Mutating a nanobody against a CGNR zinc finger protein

The target is a zinc finger CGNR domain-containing protein from Actinomycetes.

Target sequence: MSFAFVSGDLALDFLGTLKWRDGDQEELLSSPRDLASWALQAGVMTEPPRLSAAQFTALVELRESVYRLVKGTLAGSGWPEEDLRRVNSYADAPAPSFTLTDTGVRRHGTARSLGGEIARAAAELLSRRDELVIRECGRDDCTRIFIDRSRTGNRRWCDMEECGNRIKAAQYRARRRAQ

Starting nanobody, numbered sequentially along the chain: QVQLVESGGGLVQAGGSLRLSCAVSGRTSRVYTVGWFRQAPGKEREFVAGINWNSGSTYVADSAKGRFTISRDNAKNSVYLQMDSLKPEDTALYYCAAGNFYSGRISPTAELYDYWGQGTQVTVSS

Predicted structure:
């Protein structure tokens, strides 16, 4: 399973686990195991959390609540109250535990602590929205959202490798067909 | 996929008024910010005013503050720049631009705007 961590923010990276949201959606979180793997790859935990089917479903709901809050920010349409409540509920959860061992630091926790880390990242992002440039990918079929921290404020694609180069490759192929 | 068409430019005497219109068409669901820029001969393109498409929140550059007002009409998919107390220094080609981004102070950075109109000329005579 290959997750992309290109958005510059933990919460936005979590939103990216559902790709192509306006088209033929690709769900990267098909099971509790996929979400546990995401938590490891994102660096939230060093051990896979144990997630029940109900906990998995609730965390996917958290993802969609964060998505609606971020879209409301982009659109200037405000934040749905239910979604804000869900994020705030998770943001109150304890952080993952840290345990120092002779081989390094173990980060371990529960579904609530995973949701808590995501919700706190979302709260930090949204509370600082006026200090940031938040944009949707410049590729028409991509719905990934990222923070543009470029010096010139001109980052157009969530990932040059996936979205920027696809546009350039398609343009190159079209020119070659036209000869 | 987003088209912007400016109108309302022309020749006006100093102290006069003009209203510019920007008609936005095509794939407007991802248009979050609309801005007006201007470029006088021999000068760099300059931000004038911007508006969040859905909320109506606005930001006006210092050079135009108190004289220019930006507004929107969602039913007509249009953004307007009302320009009052015009000065010869306001003479420029005025561009409408749209972007798929949010920034709290509506960014004056032209490179963030994905779509641009061809511009409408405003000439203010002394």
């Amino acid at each position: 399973m290959s997750f992309a961590f290109v958005s510059g923010d933990l919460a936005l990276d979590f939103l990216g686990t559902l790709k192509w949201r306006d088209g033929d959606q690709e769900e990267l979180l098909s099971s509790p195991r996929d979400l546990a793997s995401w938590a490891l790859q994102a660096g939230v935990m060093t051990e896979p959390p144990r997630l029940s089917a109900a906990q998995f479903t609730a965390l996917v709901e958290l993802r969609e609540s964060v998505y609606r809050l971020v879209k409301g920010t982009l659109a200037g349409s405000g934040w749905p109250e239910e979604d804000l409540r869900r994020v705030n509920s998770y943001a109150d959860a304890p952080a993952p535990s840290f345990t120092l061992t002779d081989t390094g630091v173990r980060r371990h926790g529960t579904a609530r602590s995973l949701g808590g880390e995501i919700a706190r990242a979302a709260a930090e992002l949204l509370s600082r929205r006026d200090e940031l440039v938040i944009r949707e990918c410049g590729r028409d079929d991509c719905t990934r959202i990222f923070i543009d921290r470029s010096r010139t404020g001109n980052r157009r694609w969530c990932d040059m490798e996936e979205c920027g180069n696809r546009i350039k490759a398609a343009q190159y192929r079209a020119r070659r067909r036209a000869q | 996929q987003v088209q912007l068409v400016e109108s309302g430019g022309g020749l006006v005497q100093a102290g006069g008024s003009l209203r510019l219109s920007c008609a936005v068409s095509g794939r407007t669901s991802r248009v979050y910010t609309v801005g007006w820029f201007r470029q006088a001969p021999g000068k760099e393109r300059e931000f004038v005013a911007g508006i969040n498409w859905n909320s109506g929140s606005t930001y006006v550059a210092d050079s135009a503050k108190g004289r220019f007002t930006i507004s929107r009409d969602n039913a007509k998919n249009s953004v307007y720049l009302q320009m009052d107390s015009l000065k010869p220094e306001d003479t420029a080609l005025y561009y409408c631009a749209a972007g798929n981004f949010y920034s709290g102070r509506i960014s004056p950075t032209a490179e963030l705007y994905d779509y641009w109109g061809q511009g409408t000329q405003v000439t203010v005579s002394s």

All structures and binding outcomes here are computed predictions rather than measurements.

Mutant 1. The mutations under evaluation are R27→L + G104→Y + D114→S, and the result is a looser predicted binder than the template (the best design so far, here the starting nanobody). In the template, R27 hydrogen-bonds to the backbone of target D140, and D114 forms salt bridges with target R135 and R156. Leucine and serine give up those charges, while tyrosine adds bulk beside target D130. The mutant cannot be placed reliably, so any of these changes may be responsible.

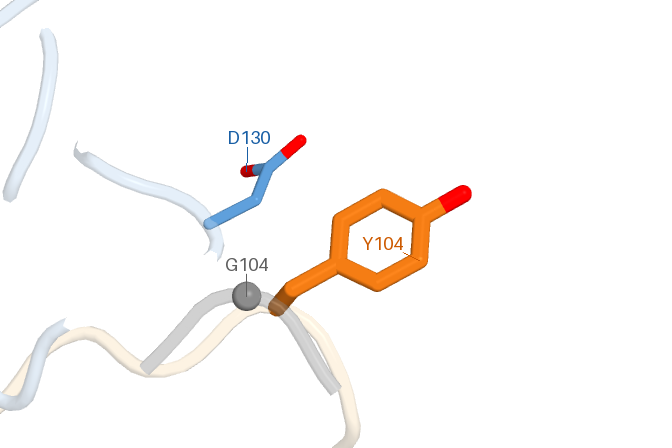
G104→Y near target D130, with the old side chain gray, the new one orange and target residues blue. Throughout, dashed lines are the polar contacts of just the one model drawn; a bond that most other predictions lack is treated as absent in the text.

Mutant 2. Under R30→Y + N100→V + S103→Q, predicted binding is far worse. The template's R30, in CDR1, pairs with target E136 and hydrogen-bonds to the backbone of the target's C137–C142 loop. Its N100, in CDR3, hydrogen-bonds to target R135, E136 and C137. No dependable complex emerges, plausibly because tyrosine and valine cannot reproduce this polar network.

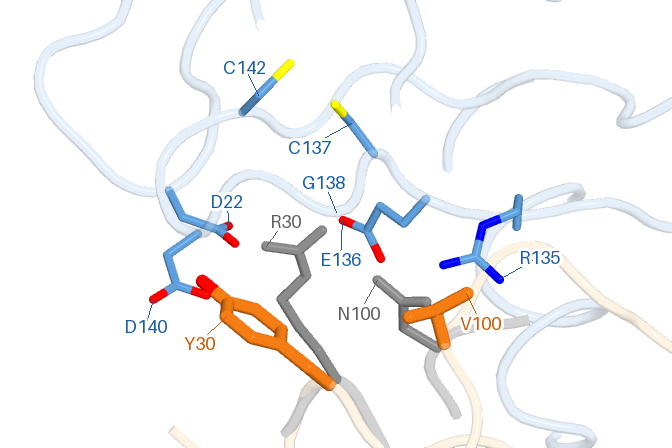
R30→Y + N100→V laid onto the template's pose, near target R135, E136, C137 and D140.

Mutant 3. Given R30→K + S103→K, the nanobody will likely bind far better. K30 loses the salt bridge to target E136 and the bond to D140, but still rests against E136 and bonds to the backbone of C137, R139 and C142. A compact ammonium group may suit this cluster of carbonyls. K103 makes no lasting contact, although nearby binder R105 gains a backbone hydrogen bond with target D130. Neither mutation can be credited alone, and both enter the template.

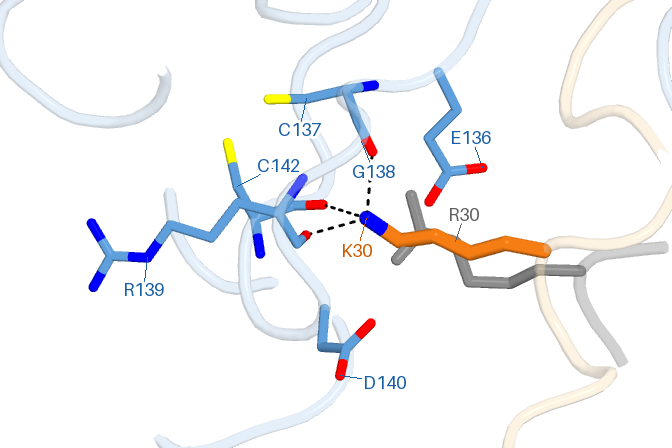
R30→K beside target E136, C137, R139, D140 and C142.

Mutant 4. For Y102→Q + Y115→F, the predicted effect on binding is strongly unfavorable. The template's Y102 lies against target T73, L74 and R129, whereas its Y115 only grazes target G138. The mutant has no reliable binding mode, and loss of the aromatic ring at 102 seems the likelier cause.

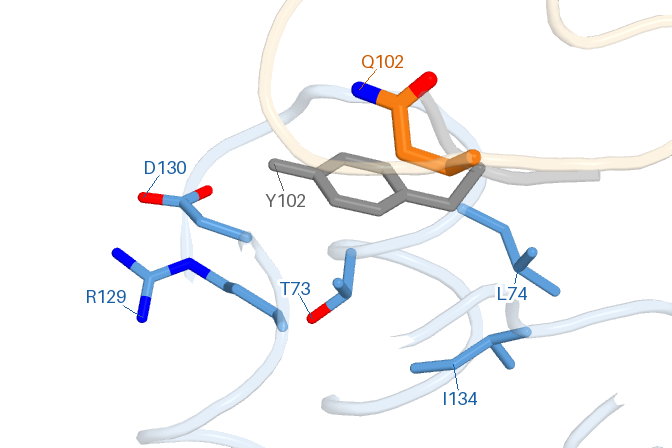
Y102→Q among target T73, L74, R129, D130 and I134.

Mutant 5. The nanobody carrying N54→A + Y115→F is predicted to underperform the template. In CDR2, alanine touches target A75 just as asparagine does. F115 loses the faint contact with target G138, and binder I106 leaves target V133, while binder Y32 gains packing against target E136. These small shifts do not clearly explain the decline.

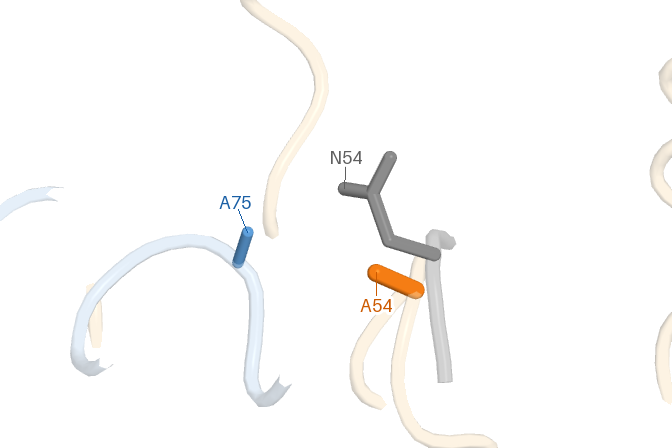
N54→A next to target A75.

Mutant 6. If S57→R + T58→S + L112→H is applied, predicted binding goes up. Serine 57 has no steady partner, but the longer, positive arginine reaches target D130 and forms a salt bridge, a plausible source of the gain. Position 58 stays off the interface. H112 keeps leucine's backbone bond to target R135 and its contact with G153, but gives up V133, which binder F101 now covers. All three mutations are carried forward.

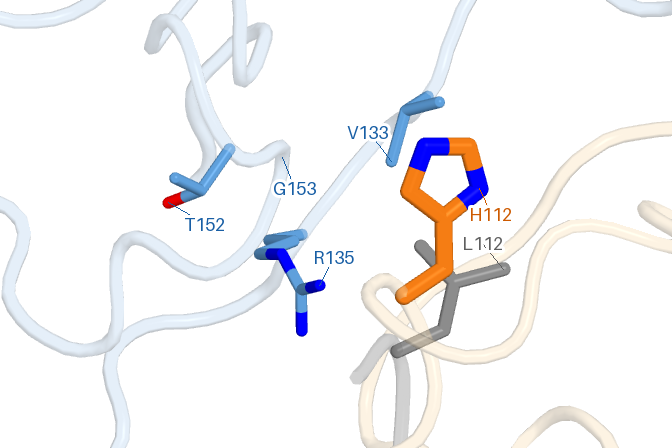
L112→H near target V133, R135, T152 and G153.

Mutant 7. Evaluating R27→K + Y32→R + K103→R gives a much looser predicted binder. In the template, R27 pairs with target D140 and K103 with target E131, while Y32 rests on target L74 and hydrogen-bonds to E136. Two mutations preserve charge, but the third puts a cation in place of a ring against a nonpolar side chain. With no trustworthy complex, their effects cannot be separated.

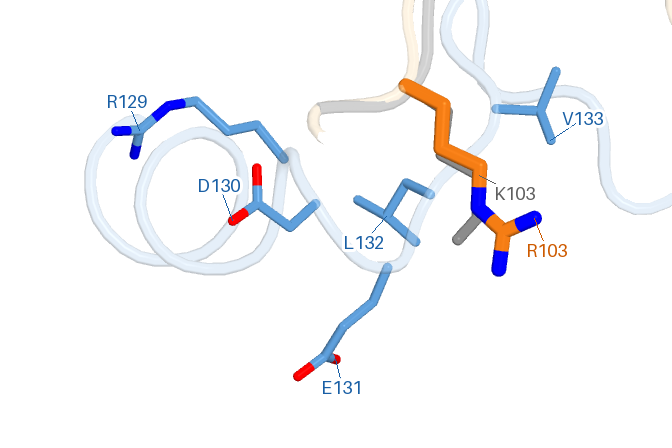
K103→R near target R129, D130, E131, L132 and V133.

Mutant 8. With V34→A + W53→R + S55→R, modelled binding is better. R53 lies against target A75, a contact tryptophan does not make, while A34 and R55 have no steady partners. Binder N54 loses its contacts with target L74 and A75, but binder Y32 regains A75 and binder N100 recovers its backbone pairing with target E136. The benefit may therefore come from how the loops settle. This mutant becomes the template.

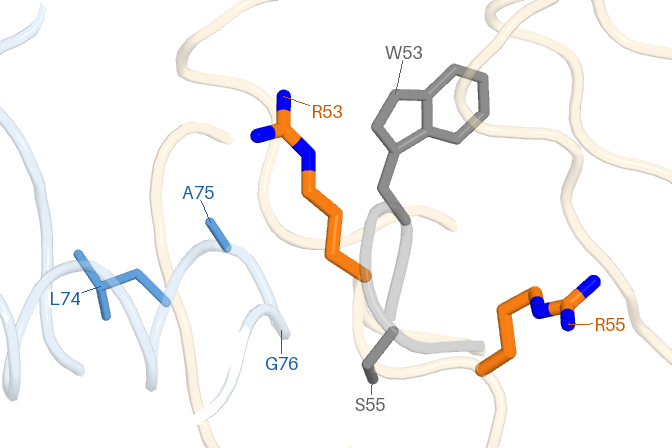
W53→R + S55→R beside target L74, A75 and G76.

Mutant 9. A nanobody given K30→Q + Y32→E + R53→F will likely bind far worse. Glutamine removes the positive charge that faces the target's C137–C142 backbone. Glutamate replaces a ring that covers target L74 and A75 and bonds to K71 and E136, and it might be repelled by E136. Phenylalanine alters the contact with target A75 as well, and no convincing complex is found.

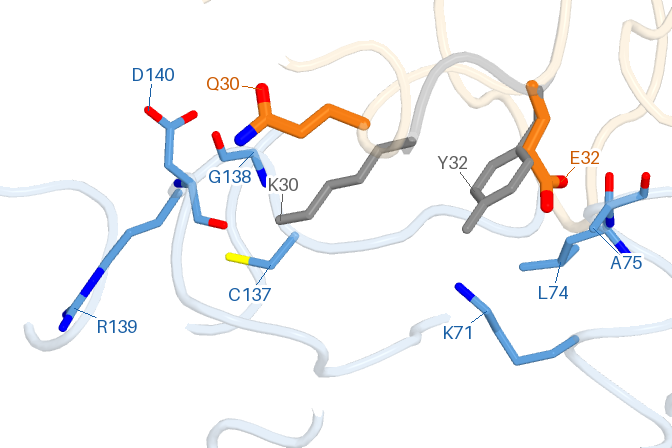
K30→Q + Y32→E laid onto the template's pose, near target K71, L74, A75, C137 and R139.

Mutant 10. The predicted effect of K103→R + Y113→R is strongly unfavorable, with no dependable placement on the target. The template's K103 lies against target E131 and V133, and its Y113 brushes target R156, which an arginine might repel. K103→R also appears in mutant 7, so the bulkier guanidinium may fit poorly, though it is never tested alone.

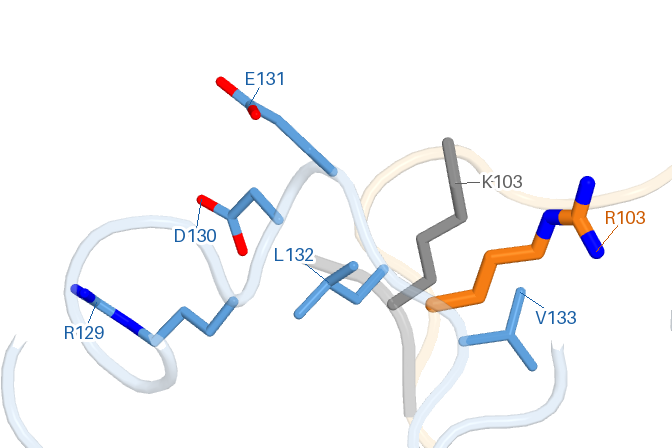
K103→R beside target D130, E131, L132 and V133.

Mutant 11. Carrying R57→N + K103→S, the nanobody falls far short of the template in predicted binding. N57 loses the salt bridge to target D130, and S103 only skims target L132 and V133. Binder G104 and R105 also lose their links to target R129 and E131, and binder R55 ends up near the like-charged R129. Removing two cations appears to loosen the hold on this acidic patch.

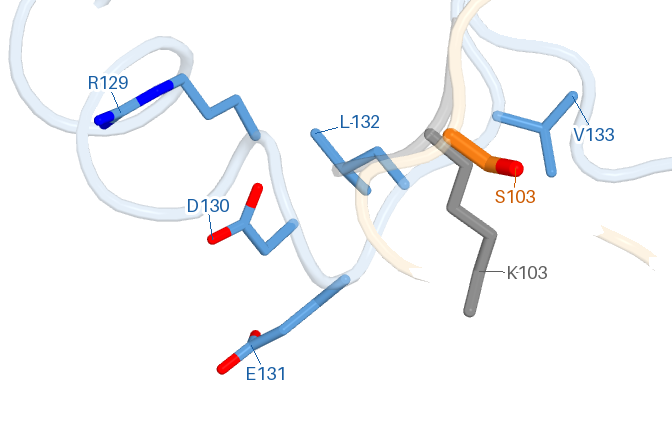
K103→S near target R129, D130, E131, L132 and V133.

Mutant 12. When N54→V + P108→K is applied, predicted binding rises. Asparagine 54 rests on target G76, whereas valine only lightly touches T73 and G76. Neither proline nor lysine at 108, in CDR3, has a steady partner. The contacts do not account for the gain, and both mutations join the template.

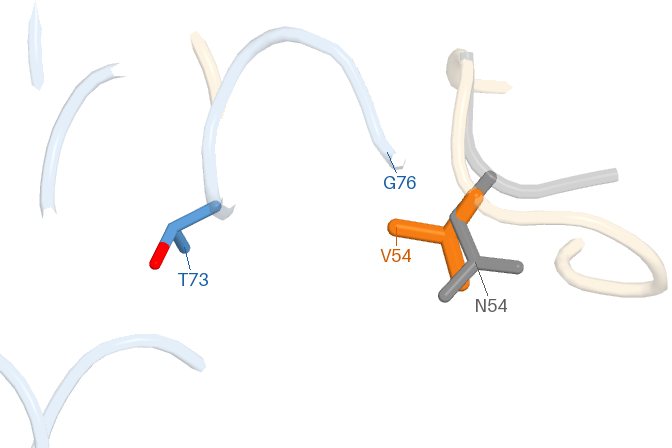
N54→V near target T73 and G76.

Mutant 13. The combination R53→M + G104→E + E111→T yields a much looser predicted binder, with no reliable position on the target. The template's R53 touches target A75, and its E111 grazes target T152 and G153. Its G104 pairs backbone to backbone with target R129. A glutamate there could disturb a conformation that glycine allows, and it brings negative charge near target D130.

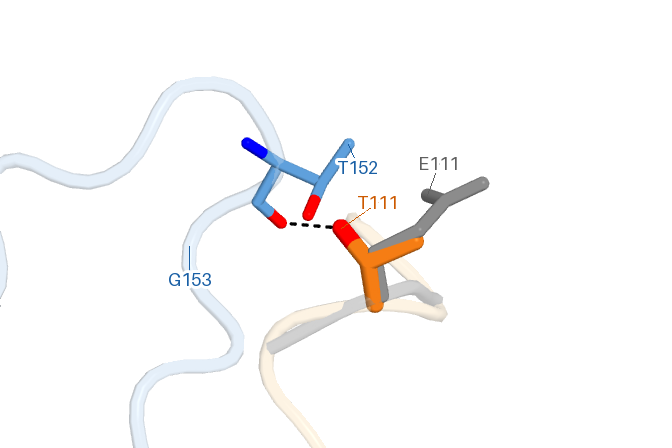
E111→T near target T152 and G153.

Mutant 14. Under R57→N + G104→D + Y115→F, expected binding is far worse, and the complex is again uncertain. Binder position 115 is out of steady contact in the template. The other mutations remove the cation paired with target D130 and add an anion nearby, so charge mismatch is a reasonable explanation.

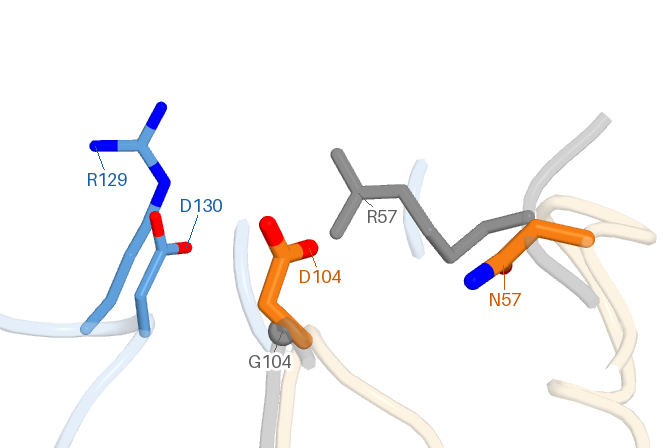
G104→D + R57→N near target R129 and D130.

Mutant 15. If the nanobody receives R27→K + K30→W + G104→S, it will likely bind far worse. The template's R27 now links target D22 and D140, a span that lysine may not match. Tryptophan cannot imitate K30's bonds to the target backbone, and even serine could restrict the chain at binder position 104. No credible binding mode remains to distinguish these possibilities.

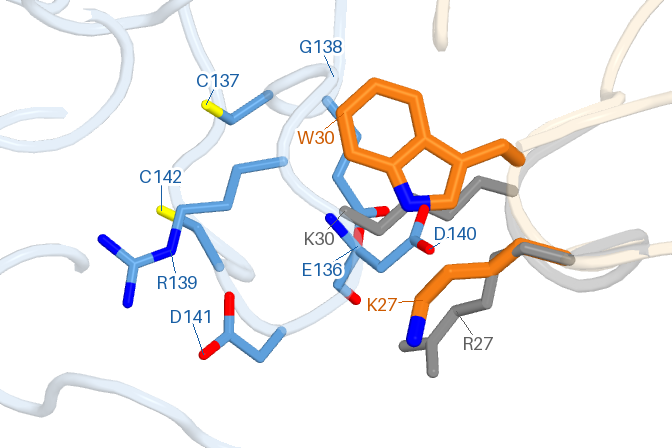
K30→W + R27→K laid onto the template's pose, along the target segment from E136 to C142.

Mutant 16. For R57→A + F101→Q, the prediction is strongly unfavorable. Alanine cannot form the salt bridge to target D130, and glutamine lacks the flat, nonpolar face that F101 presents to target V133 and R135. Either loss could explain why no settled complex is obtained.

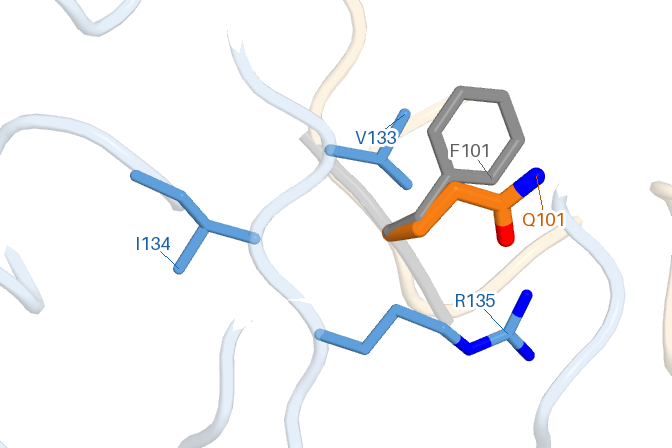
F101→Q beside target V133, I134 and R135.

Mutant 17. The nanobody bearing R57→S + F101→Y + Y102→F is predicted to underperform the template by a wide margin, and its placement is uncertain. Both rings survive, but a hydroxyl is added near target V133 and R135 and removed near T73, L74 and R129. Because every mutant that loses R57 and its bridge to target D130 fares much worse, the ring changes cannot be judged separately.

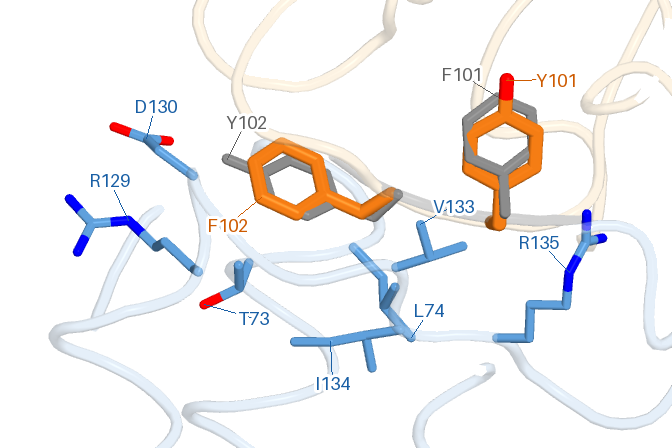
F101→Y + Y102→F among target T73, L74, R129, V133 and R135.

The best design is mutant 12, which accumulates the mutations of mutants 3, 6 and 8. It has a confidently modelled interface and is predicted to bind far better than the starting nanobody.

Final sequence: QVQLVESGGGLVQAGGSLRLSCAVSGRTSKVYTAGWFRQAPGKEREFVAGINRVRGRSYVADSAKGRFTISRDNAKNSVYLQMDSLKPEDTALYYCAAGNFYKGRISKTAEHYDYWGQGTQVTVSS

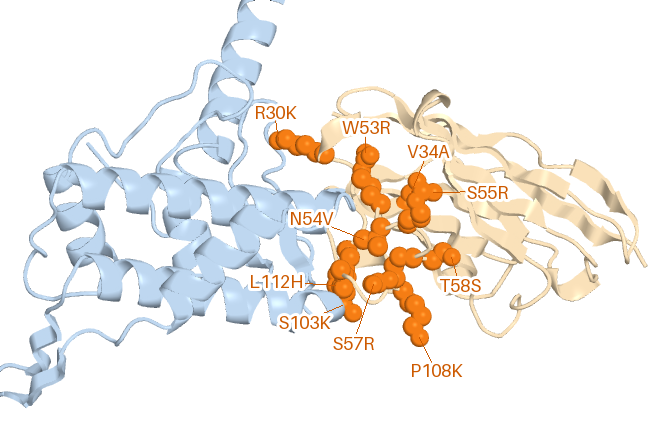
The final complex, with the target pale blue, the nanobody pale orange and side chains that differ from the start as orange spheres.

The predictions favor a binder whose CDR3 follows the target's R129–E136 segment, making backbone hydrogen bonds from positions 100, 102, 104, 105 and 112. They favor aromatic rings at binder F101, over target V133 and R135, and at Y102 and Y32, against the helix around target L74. Charges are best matched locally: binder R57 with target D130, K103 and R105 near E131, R27 with D22 and D140, and D114 with R135. Lysine at binder position 30 appears to suit the backbone of the C137–C142 loop.

The predictions disfavor designs that remove R57, put a side chain on G104, place an uncharged residue at 30, or trade the aromatic rings for polar groups. Even lysine–arginine exchanges at 27 and 103 appear only in poorer mutants. Since every mutant combines several mutations, these preferences remain inferences about the individual positions.